Design review: a nanobody for a plant cyclin C-terminal domain

The surface that this binder covers is almost entirely helical. One part is greasy, with a tryptophan, a leucine and a methionine exposed close together. Another carries aromatic rings beside acidic side chains, and between them runs a stretch with a tyrosine, a histidine, a valine and a few positive charges. The target is a cyclin C-terminal domain-containing protein from Mesangiospermae, the main group of flowering plants, and the chain used here may be one domain of it. The binder is a nanobody, a single antibody domain that makes contact mostly through three loops, CDR1, CDR2 and CDR3.

The structures and the binding outcomes below are all computed, not measured, and only experiments could confirm them.

Target sequence: MENSILEKLGWTLTVPTAYHFLVRFIKAAVADKELENMVFYLAELGLMQYAMLQYCPSMFAASSVYAAKCALKNTPLWNETLKNYTGFCECQLIECARQLESFHSEAA
Starting nanobody, the first template: QVQLQESGGGLVQAGGSLRLSCAASRSIDSVLALNWYRQPPGMQRELVATIGHQGNTIYADSVKGRFTISRDRARNTVYLQMNSLKPEDTGVYYCNALYLDKEEYDIYEYWGQGTQVTVSS

A model of the two together, with the target as the first chain:
């Protein structure tokens, strides 16, 4: 019962903040239109999943970029620029990115 | 500067329906997300529904299956269809838009003034 209220408040604070980080990290990735669209698509699928609340908005956004690059085979998947801009190494993003890929597979 | 104007609120009996509209003074083509929030009496504002740039819709669990967010890009308008209304849905409903500035890669957030929805038992 109280979990629903706390989850709702966390979700309310996370969604707008995630979009702010997504835009910044898409810029840092020098994303073309295809990558940009995939990032937003995966992020939108993930934002409705309660499991994603365990990730702070910046990690969620970075993982969305990483997952999109994986899906499109957009190499290099994670470079020094992205590491420096996001504050996350590739290893820190793998778990969240796998969950996003899973949501994508179920939606397709 | 973008202005968002909500309409369609009112008093309705439990089980009824309402359709909220939010007209934007600027094209919504560059919008990353269009959101509906609500503020129940004595409570904090909460996110109800989102429609993202890609058209994916996101709903709070409390409204899933009952509410539908949609948009009309030609009319620069976002809608919230609210069915099977409950007294718990009572509150002020706010439209919110996140506009992308592609040159600066920045987001401008705009809010409407709100429209009252009251669901009587």
């Amino acid at each position: 019962m109280e979990n629903s209220i706390l989850e709702k408040l966390g979700w309310t604070l996370t969604v707008p903040t995630a979009y702010h980080f997504l835009v910044r990290f898409i810029k840092a990735a020098v994303a073309d239109k295809e990558l940009e669209n995939m990032v937003f698509y995966l992020a939108e699928l993930g934002l409705m999943q309660y499991a994603m609340l365990q990730y702070c908005p910046s990690m969620f956004a970075a993982s969305s970029v990483y997952a999109a690059k994986c899906a499109l085979k957009n190499t290099p998947l994670w470079n020094e620029t992205l590491k420096n801009y996001t504050g996350f190494c590739e290893c820190q993003l793998i778990e969240c990115a796998r969950q996003l890929e899973s949501f994508h597979s179920e939606a397709a | 500067q973008v202005q968002l104007q909500e309409s369609g609120g009112g008093l309705v009996q439990a089980g009824g329906s309402l359709r909220l509209s939010c007209a934007a003074s600027r094209s919504i083509d560059s919008v990353l997300a269009l959101n509906w929030y609500r503020q129940p009496p004595g409570m904090q504002r909460e996110l109800v529904a989102t429609i993202g740039h890609q058209g994916n819709t996101i709903y709070a669990d409390s409204v899933k299956g009952r509410f539908t967010i949609s948009r009309d890009r030609a009319r620069n308008t976002v809608y919230l269809q609210m069915n099977s209304l409950k007294p718990e849905d009572t509150g002020v409903y706010y439209c919110n838009a996140l506009y992308l500035d592609k040159e600066e890669y920045d987001i401008y957030e705009y809010w409407g003034q709100g429209t009252q929805v009251t669901v009587s038992s």

Residues are numbered sequentially along each chain, not by an antibody scheme. In the starting model, CDR2 lies over the greasy patch and the acidic helix: the binder's Ile58 sits on the target's Trp11, Leu47 and Met48, while Gln54 and Asn56 reach Glu44. In CDR3, Leu98 and Ile107 meet the target's Tyr19, Leu100 and Tyr105 meet Val23, and Lys102 forms a salt bridge with Glu36. Leu32 in CDR1 touches Tyr19 and Phe40. From the framework, Leu47 covers the target's Trp11 and Thr12, and Glu46 pairs with Lys8.

Round one makes a single mutation in CDR2, Gly52 to Ala. Predicted affinity decreases, and the template is kept. Gly52 has only marginal contact with the target's Tyr19 and Glu44. With Ala there, the model offers no placement reliable enough to read, so the contacts do not explain the drop.

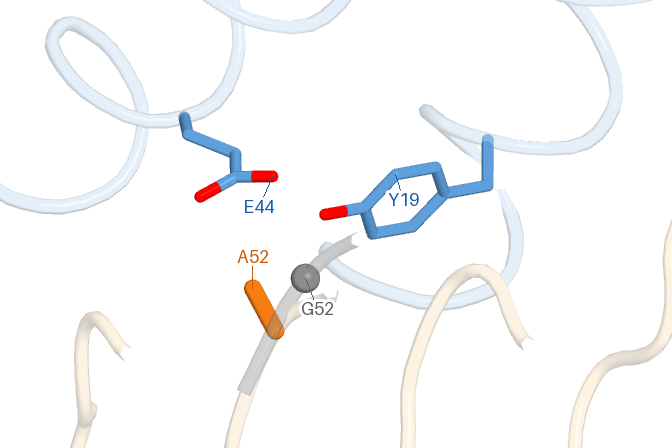
Gly52 to Ala in close-up, with the old residue gray, the new one orange and the target's Tyr19 and Glu44 blue. In every panel, a dashed line is a polar contact in that particular model; the discussion ignores those that don't recur across predictions.

Round two changes Asn56 to Thr, also in CDR2. The mutation is predicted to be neutral, and the template stays. Thr56 keeps both the hydrogen bond and the packing that Asn56 has with the target's Glu44, probably because both side chains are small and polar. The salt bridge between the binder's Glu46 and the target's Lys8 disappears from the model, with no visible cost.

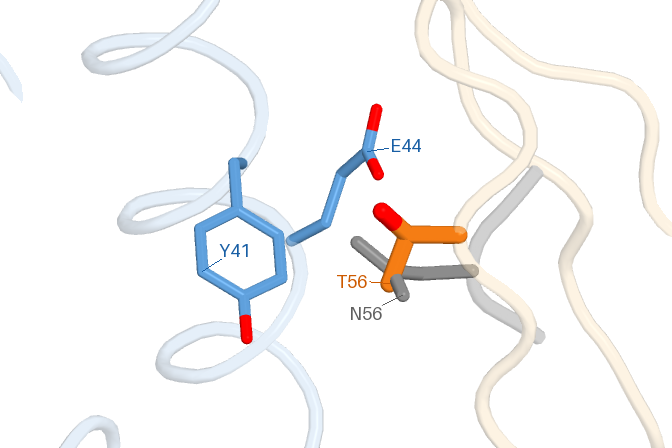
Asn56 to Thr in close-up, with the target's Tyr41 and Glu44.

Round three pairs two CDR3 mutations, Leu98 to Trp and Tyr105 to Met. The double variant is expected to be a weaker binder, so the template is unchanged. In the template, Leu98 rests on the target's Tyr19, and Tyr105 on Val23 and Lys27. The variant's pose is too uncertain to show what replaces those contacts, and the two mutations cannot be judged separately.

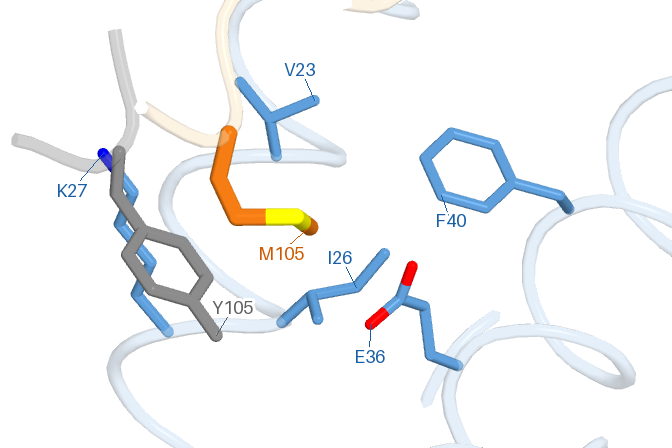
Tyr105 to Met in close-up, with the target's Val23, Ile26, Lys27, Glu36 and Phe40.

Round four combines Ile58 to Lys in CDR2 with Asp106 to Met in CDR3. Predicted affinity falls sharply, and the template is retained. Ile58 covers the target's Trp11, Leu47 and Met48, whereas Asp106 only grazes Val23. No dependable pose exists for the variant. A charged lysine facing that nonpolar patch is a likely contributor, though the Met106 change is not ruled out.

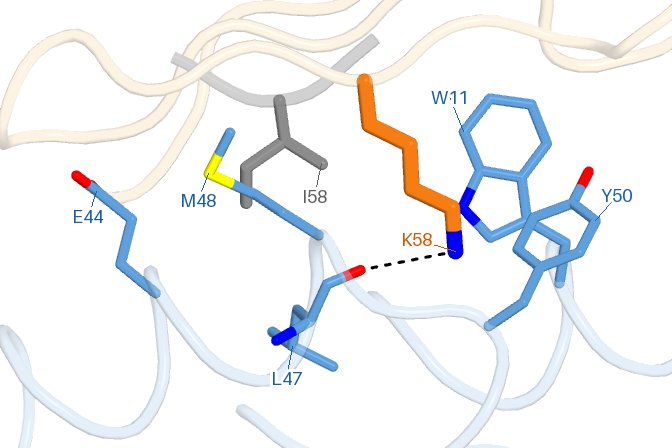
Ile58 to Lys in close-up, with the target's Trp11, Glu44, Leu47, Met48 and Tyr50.

Round five joins Val31 to Ala in CDR1 with Asn56 to Thr in CDR2. Together they are predicted to be neutral, and the template does not change. Residue 31 has no steady contact with the target before or after. Thr56 again holds its hydrogen bond and packing with the target's Glu44, and now also touches Met48, which seems to add little.

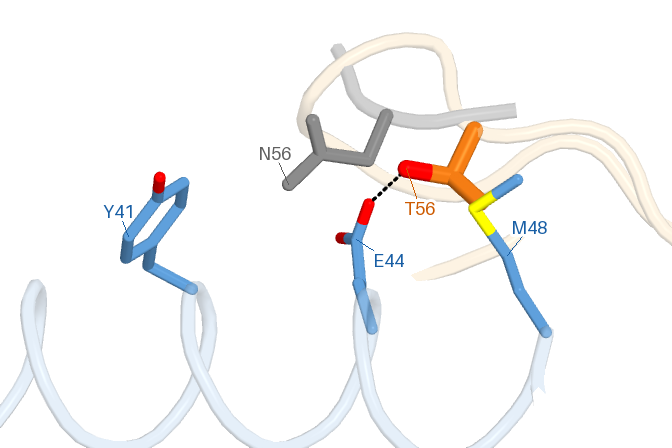
Asn56 to Thr, from the pair with Val31 to Ala, with the target's Tyr41, Glu44 and Met48.

Round six brings Gln54 to Phe in CDR2 and Tyr108 to Asp in CDR3. Predicted affinity increases by a large margin, and this double mutant becomes the template. Residue 54 lies against the target's Phe40, Tyr41 and Glu44 in both versions; with Phe, the binder's backbone there also hydrogen-bonds to Glu44. A nonpolar ring plausibly suits aromatic neighbors better than a polar amide does. Residue 108 has no steady contact either way, but its share of the gain is untested.

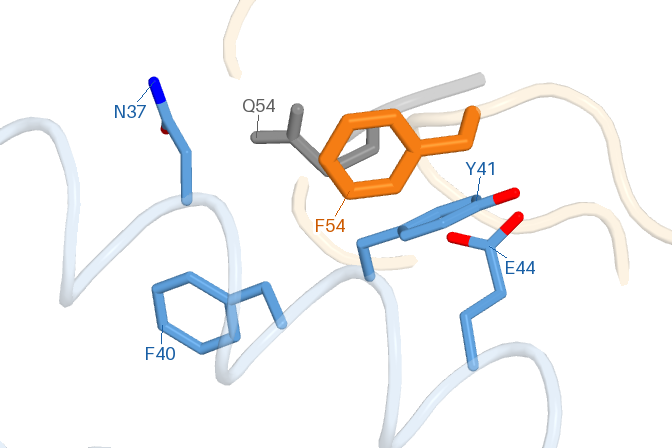
Gln54 to Phe in close-up, with the target's Asn37, Phe40, Tyr41 and Glu44.

Round seven adds Ser30 to Asn in CDR1 and Gly52 to Leu in CDR2. The pair is predicted to be beneficial, and it is carried forward as the template. Leu52 now packs against the target's Glu44, which Gly52 only brushes, while residue 30 touches nothing steadily. Other contacts vanish: Ala33 with Tyr19, and the binder's Leu47 with Thr12. The larger side chain at 52 may outweigh those losses, but the two mutations are not separated.

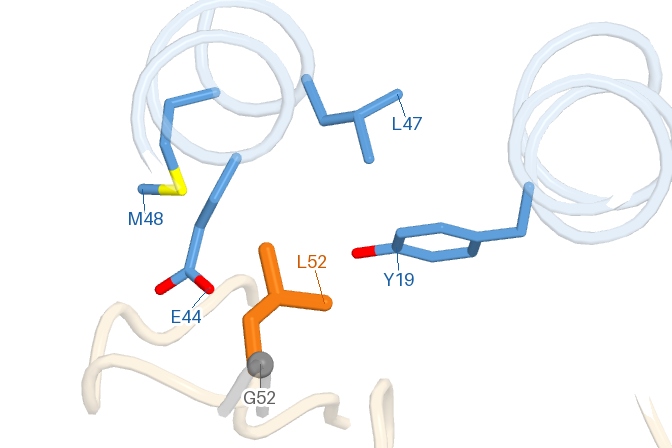
Gly52 to Leu in close-up, with the target's Tyr19, Glu44, Leu47 and Met48.

Round eight sets Phe54 back to Gln and changes Ile107 to Val in CDR3. The result is expected to be a much weaker binder, and the template stands. Gln54 keeps Tyr41, Glu44 and the backbone hydrogen bond, but loses the target's Asn37 and Phe40. Nearby, Asn56 loses its contacts with Glu44. Val107 still reaches Tyr19 and Val23 and gains His20, so the contacts point more toward residue 54 than toward 107.

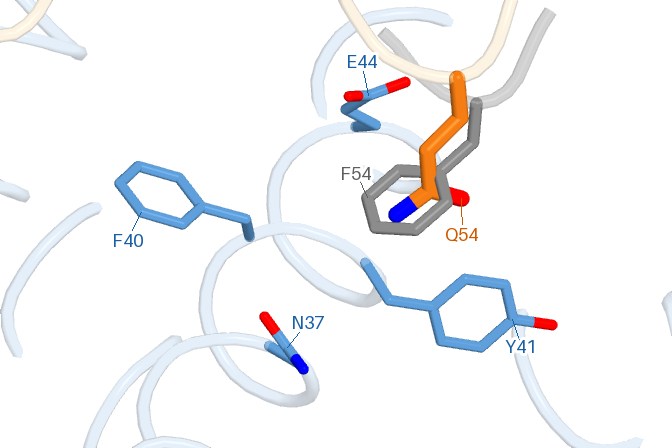
Phe54 to Gln in close-up, with the target's Asn37, Phe40, Tyr41 and Glu44.

Round nine returns Leu52 to Gly and changes Asp106 to Glu in CDR3. Predicted affinity barely moves, and the template remains. Gly52 gives up the packing on the target's Glu44, and Glu106 loses the hydrogen bond that Asp106 makes to His20. The whole pose also shifts: Ala33 regains Tyr19 and the backbone of the binder's Leu47 regains its hydrogen bond to Thr12, while Leu98 leaves Pro16. These exchanges may roughly cancel.

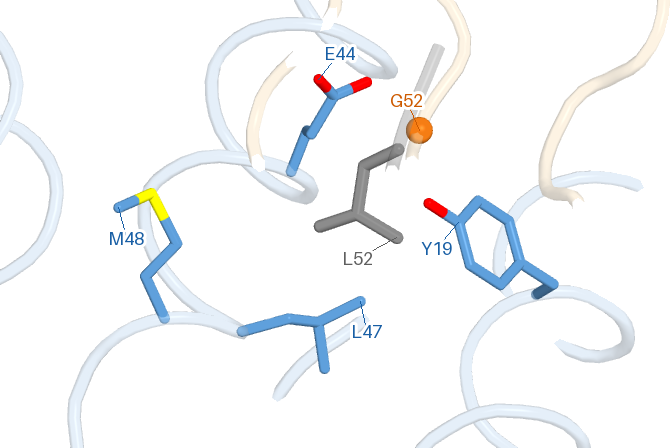
Leu52 to Gly in close-up, with the target's Tyr19, Glu44, Leu47 and Met48.

Round ten tests Leu52 to Lys alone. This mutation is predicted to be strongly deleterious, so the template is not replaced. Opposite charges might suggest that lysine would suit the target's Glu44, but the model finds no trustworthy pose, and the contacts cannot say why the prediction is so poor.

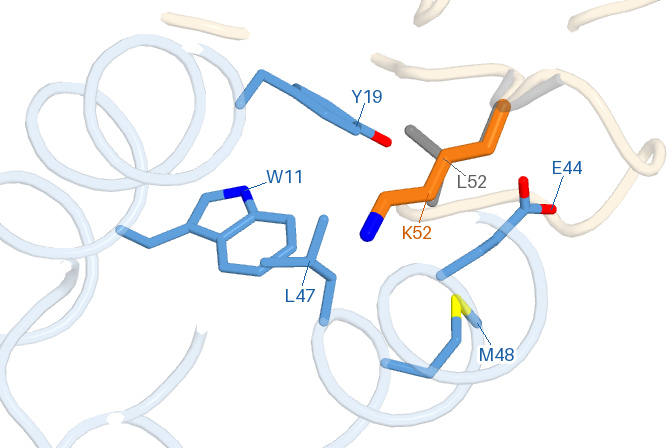
Leu52 to Lys, laid onto the earlier design's pose, with the target's Trp11, Tyr19, Glu44, Leu47 and Met48.

Round eleven pairs Phe54 to Leu with Thr57 to Val, both in CDR2. Predicted affinity drops steeply, and the template is kept. Leu54 holds on to the target's Tyr41 and Glu44 but no longer reaches Asn37 or Phe40. Residue 57 just grazes Met48 in both versions. Leucine is nonpolar but has no ring, which may be what this spot misses. Asp106 also loses its hydrogen bond to His20.

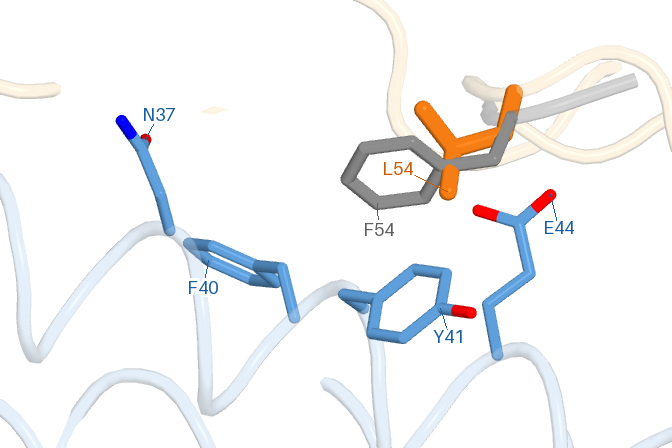
Phe54 to Leu in close-up, with the target's Asn37, Phe40, Tyr41 and Glu44.

Round twelve changes Leu100 to Tyr in CDR3. It is predicted to be a stronger binder and becomes the template. Tyr100 keeps Leu100's packing on the target's Val23 and Phe40, then adds packing and a hydrogen bond to Glu36. As this is a lone mutation, the gain belongs to it, and a side chain that is both aromatic and polar plausibly serves this mixed site well.

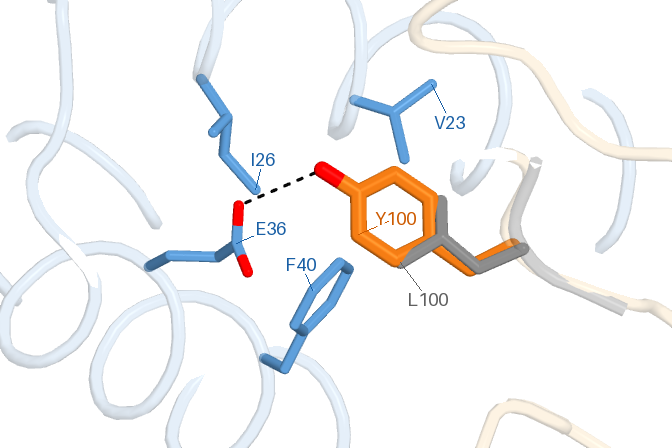
Leu100 to Tyr in close-up, with the target's Val23, Ile26, Glu36 and Phe40.

Round thirteen puts Phe54 to Arg together with Thr57 to Phe. Affinity is predicted to fall heavily, and the template holds. Arg54 stays near the target's Tyr41 and Glu44 but loses Asn37 and Phe40. Phe57 still makes only slight contact with Met48. New contacts from Leu32 and Leu52 to Tyr19, and from Ile58 to Leu47, do not make up the difference. Being near an acidic residue apparently does not let a charged chain replace the ring.

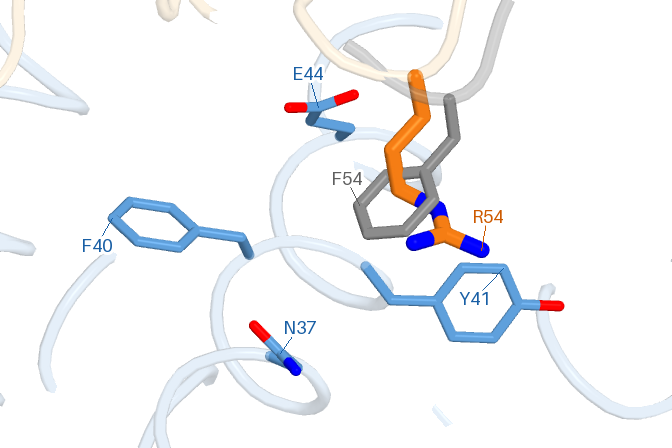
Phe54 to Arg in close-up, with the target's Asn37, Phe40, Tyr41 and Glu44.

Round fourteen joins Phe54 to Ile with Tyr105 to Trp in CDR3. The pair is predicted to be highly deleterious, leaving the template as it was. Ile54, like the other ringless replacements, loses the target's Asn37 and Phe40. Trp105 keeps Lys27 but trades Val23 for Ile26. Either change could contribute, though the loss at 54 follows a familiar pattern.

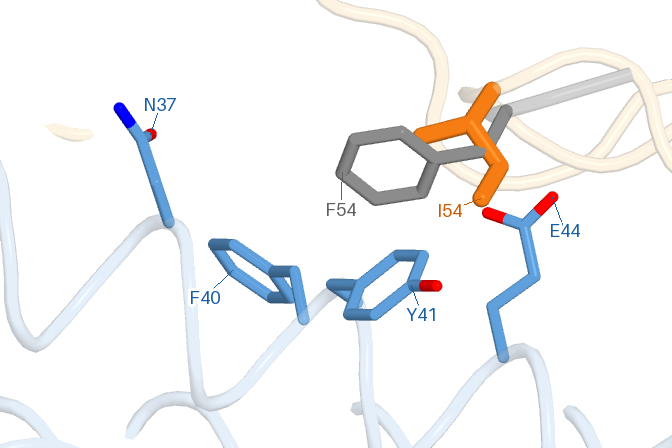
Phe54 to Ile in close-up, with the target's Asn37, Phe40, Tyr41 and Glu44.

Round fifteen changes Asp106 to Asn on its own. The predicted effect is neutral, and the template is unchanged. Asn106 keeps the hydrogen bond to the target's His20 and adds one to Arg24. Giving up the negative charge near that arginine may offset the extra bond.

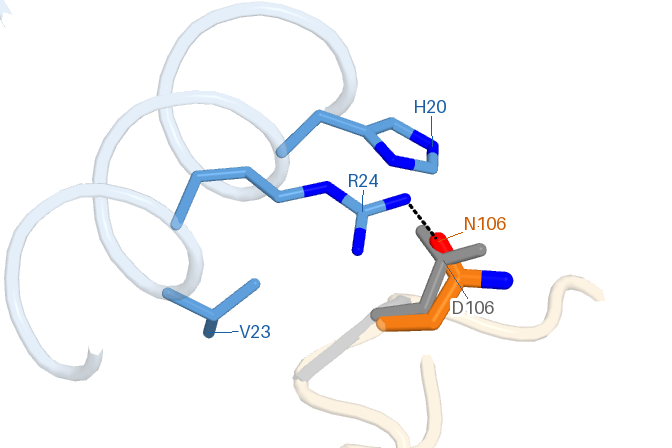
Asp106 to Asn in close-up, with the target's His20, Val23 and Arg24.

Round sixteen mutates Phe54 to His and Tyr100 to His. A far weaker binder is expected, and the template stays in place. His54 keeps its packing on the target's Phe40, Tyr41 and Glu44 and gains hydrogen bonds to Asn37 and Glu44. His100, however, retains only Phe40, losing Val23 and Glu36, and the salt bridge from Lys102 to Glu36 goes too. The smaller, more polar ring may suit both sites poorly, but the pair cannot be split.

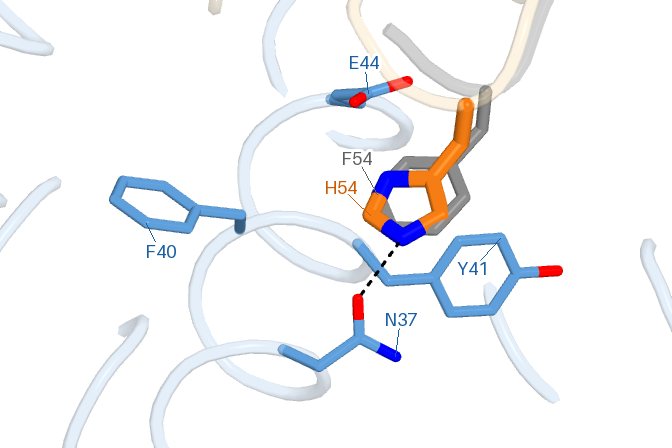
Phe54 to His in close-up, with the target's Asn37, Phe40, Tyr41 and Glu44.

The best design is therefore the template from round twelve. It carries Asn30, Leu52, Phe54, Tyr100 and Asp108, and its predicted affinity is far above that of the starting nanobody.

Best design: QVQLQESGGGLVQAGGSLRLSCAASRSIDNVLALNWYRQPPGMQRELVATILHFGNTIYADSVKGRFTISRDRARNTVYLQMNSLKPEDTGVYYCNALYYDKEEYDIDEYWGQGTQVTVSS

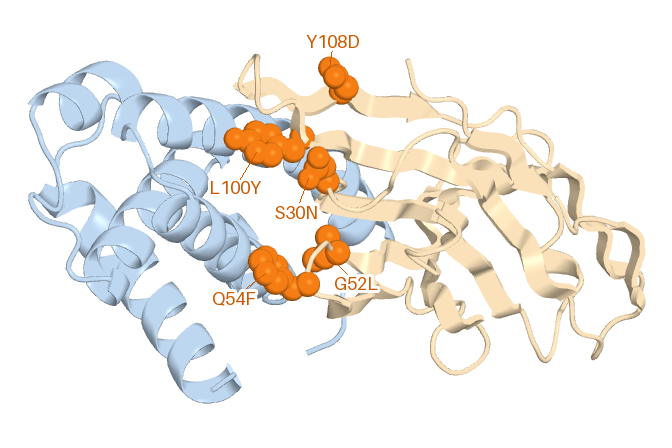
The whole final complex, with the target pale blue, the binder pale orange and the side chains that differ from the start shown as orange spheres.

For this target, the predictions favor a binder built around residue 54, with a large nonpolar ring set against Phe40, Tyr41 and Asn37. Gln, Leu, Arg, Ile and His all fare much worse there, although each was tried alongside a second mutation. At residue 100 they favor tyrosine, which joins nonpolar contact with Val23 and Phe40 to a hydrogen bond with Glu36; this is the clearest single gain. Lys102 is worth keeping as Glu36's salt-bridge partner, though it was never varied. Residue 58 should probably stay nonpolar over Trp11 and Met48, and Tyr105 is best left alone, with the caution that both were changed only in pairs. Residue 56 needs a small polar side chain for Glu44, and Asn and Thr serve about equally. Residue 106 accepts Asp or Asn near His20. Residue 52 is less settled: Leu came in with a gain, yet a return to Gly alongside another change cost nothing clear, while Ala and especially Lys did poorly alone. Above all, the predictions advise against placing a positive charge at 52 or 54 simply because Glu44 is close by.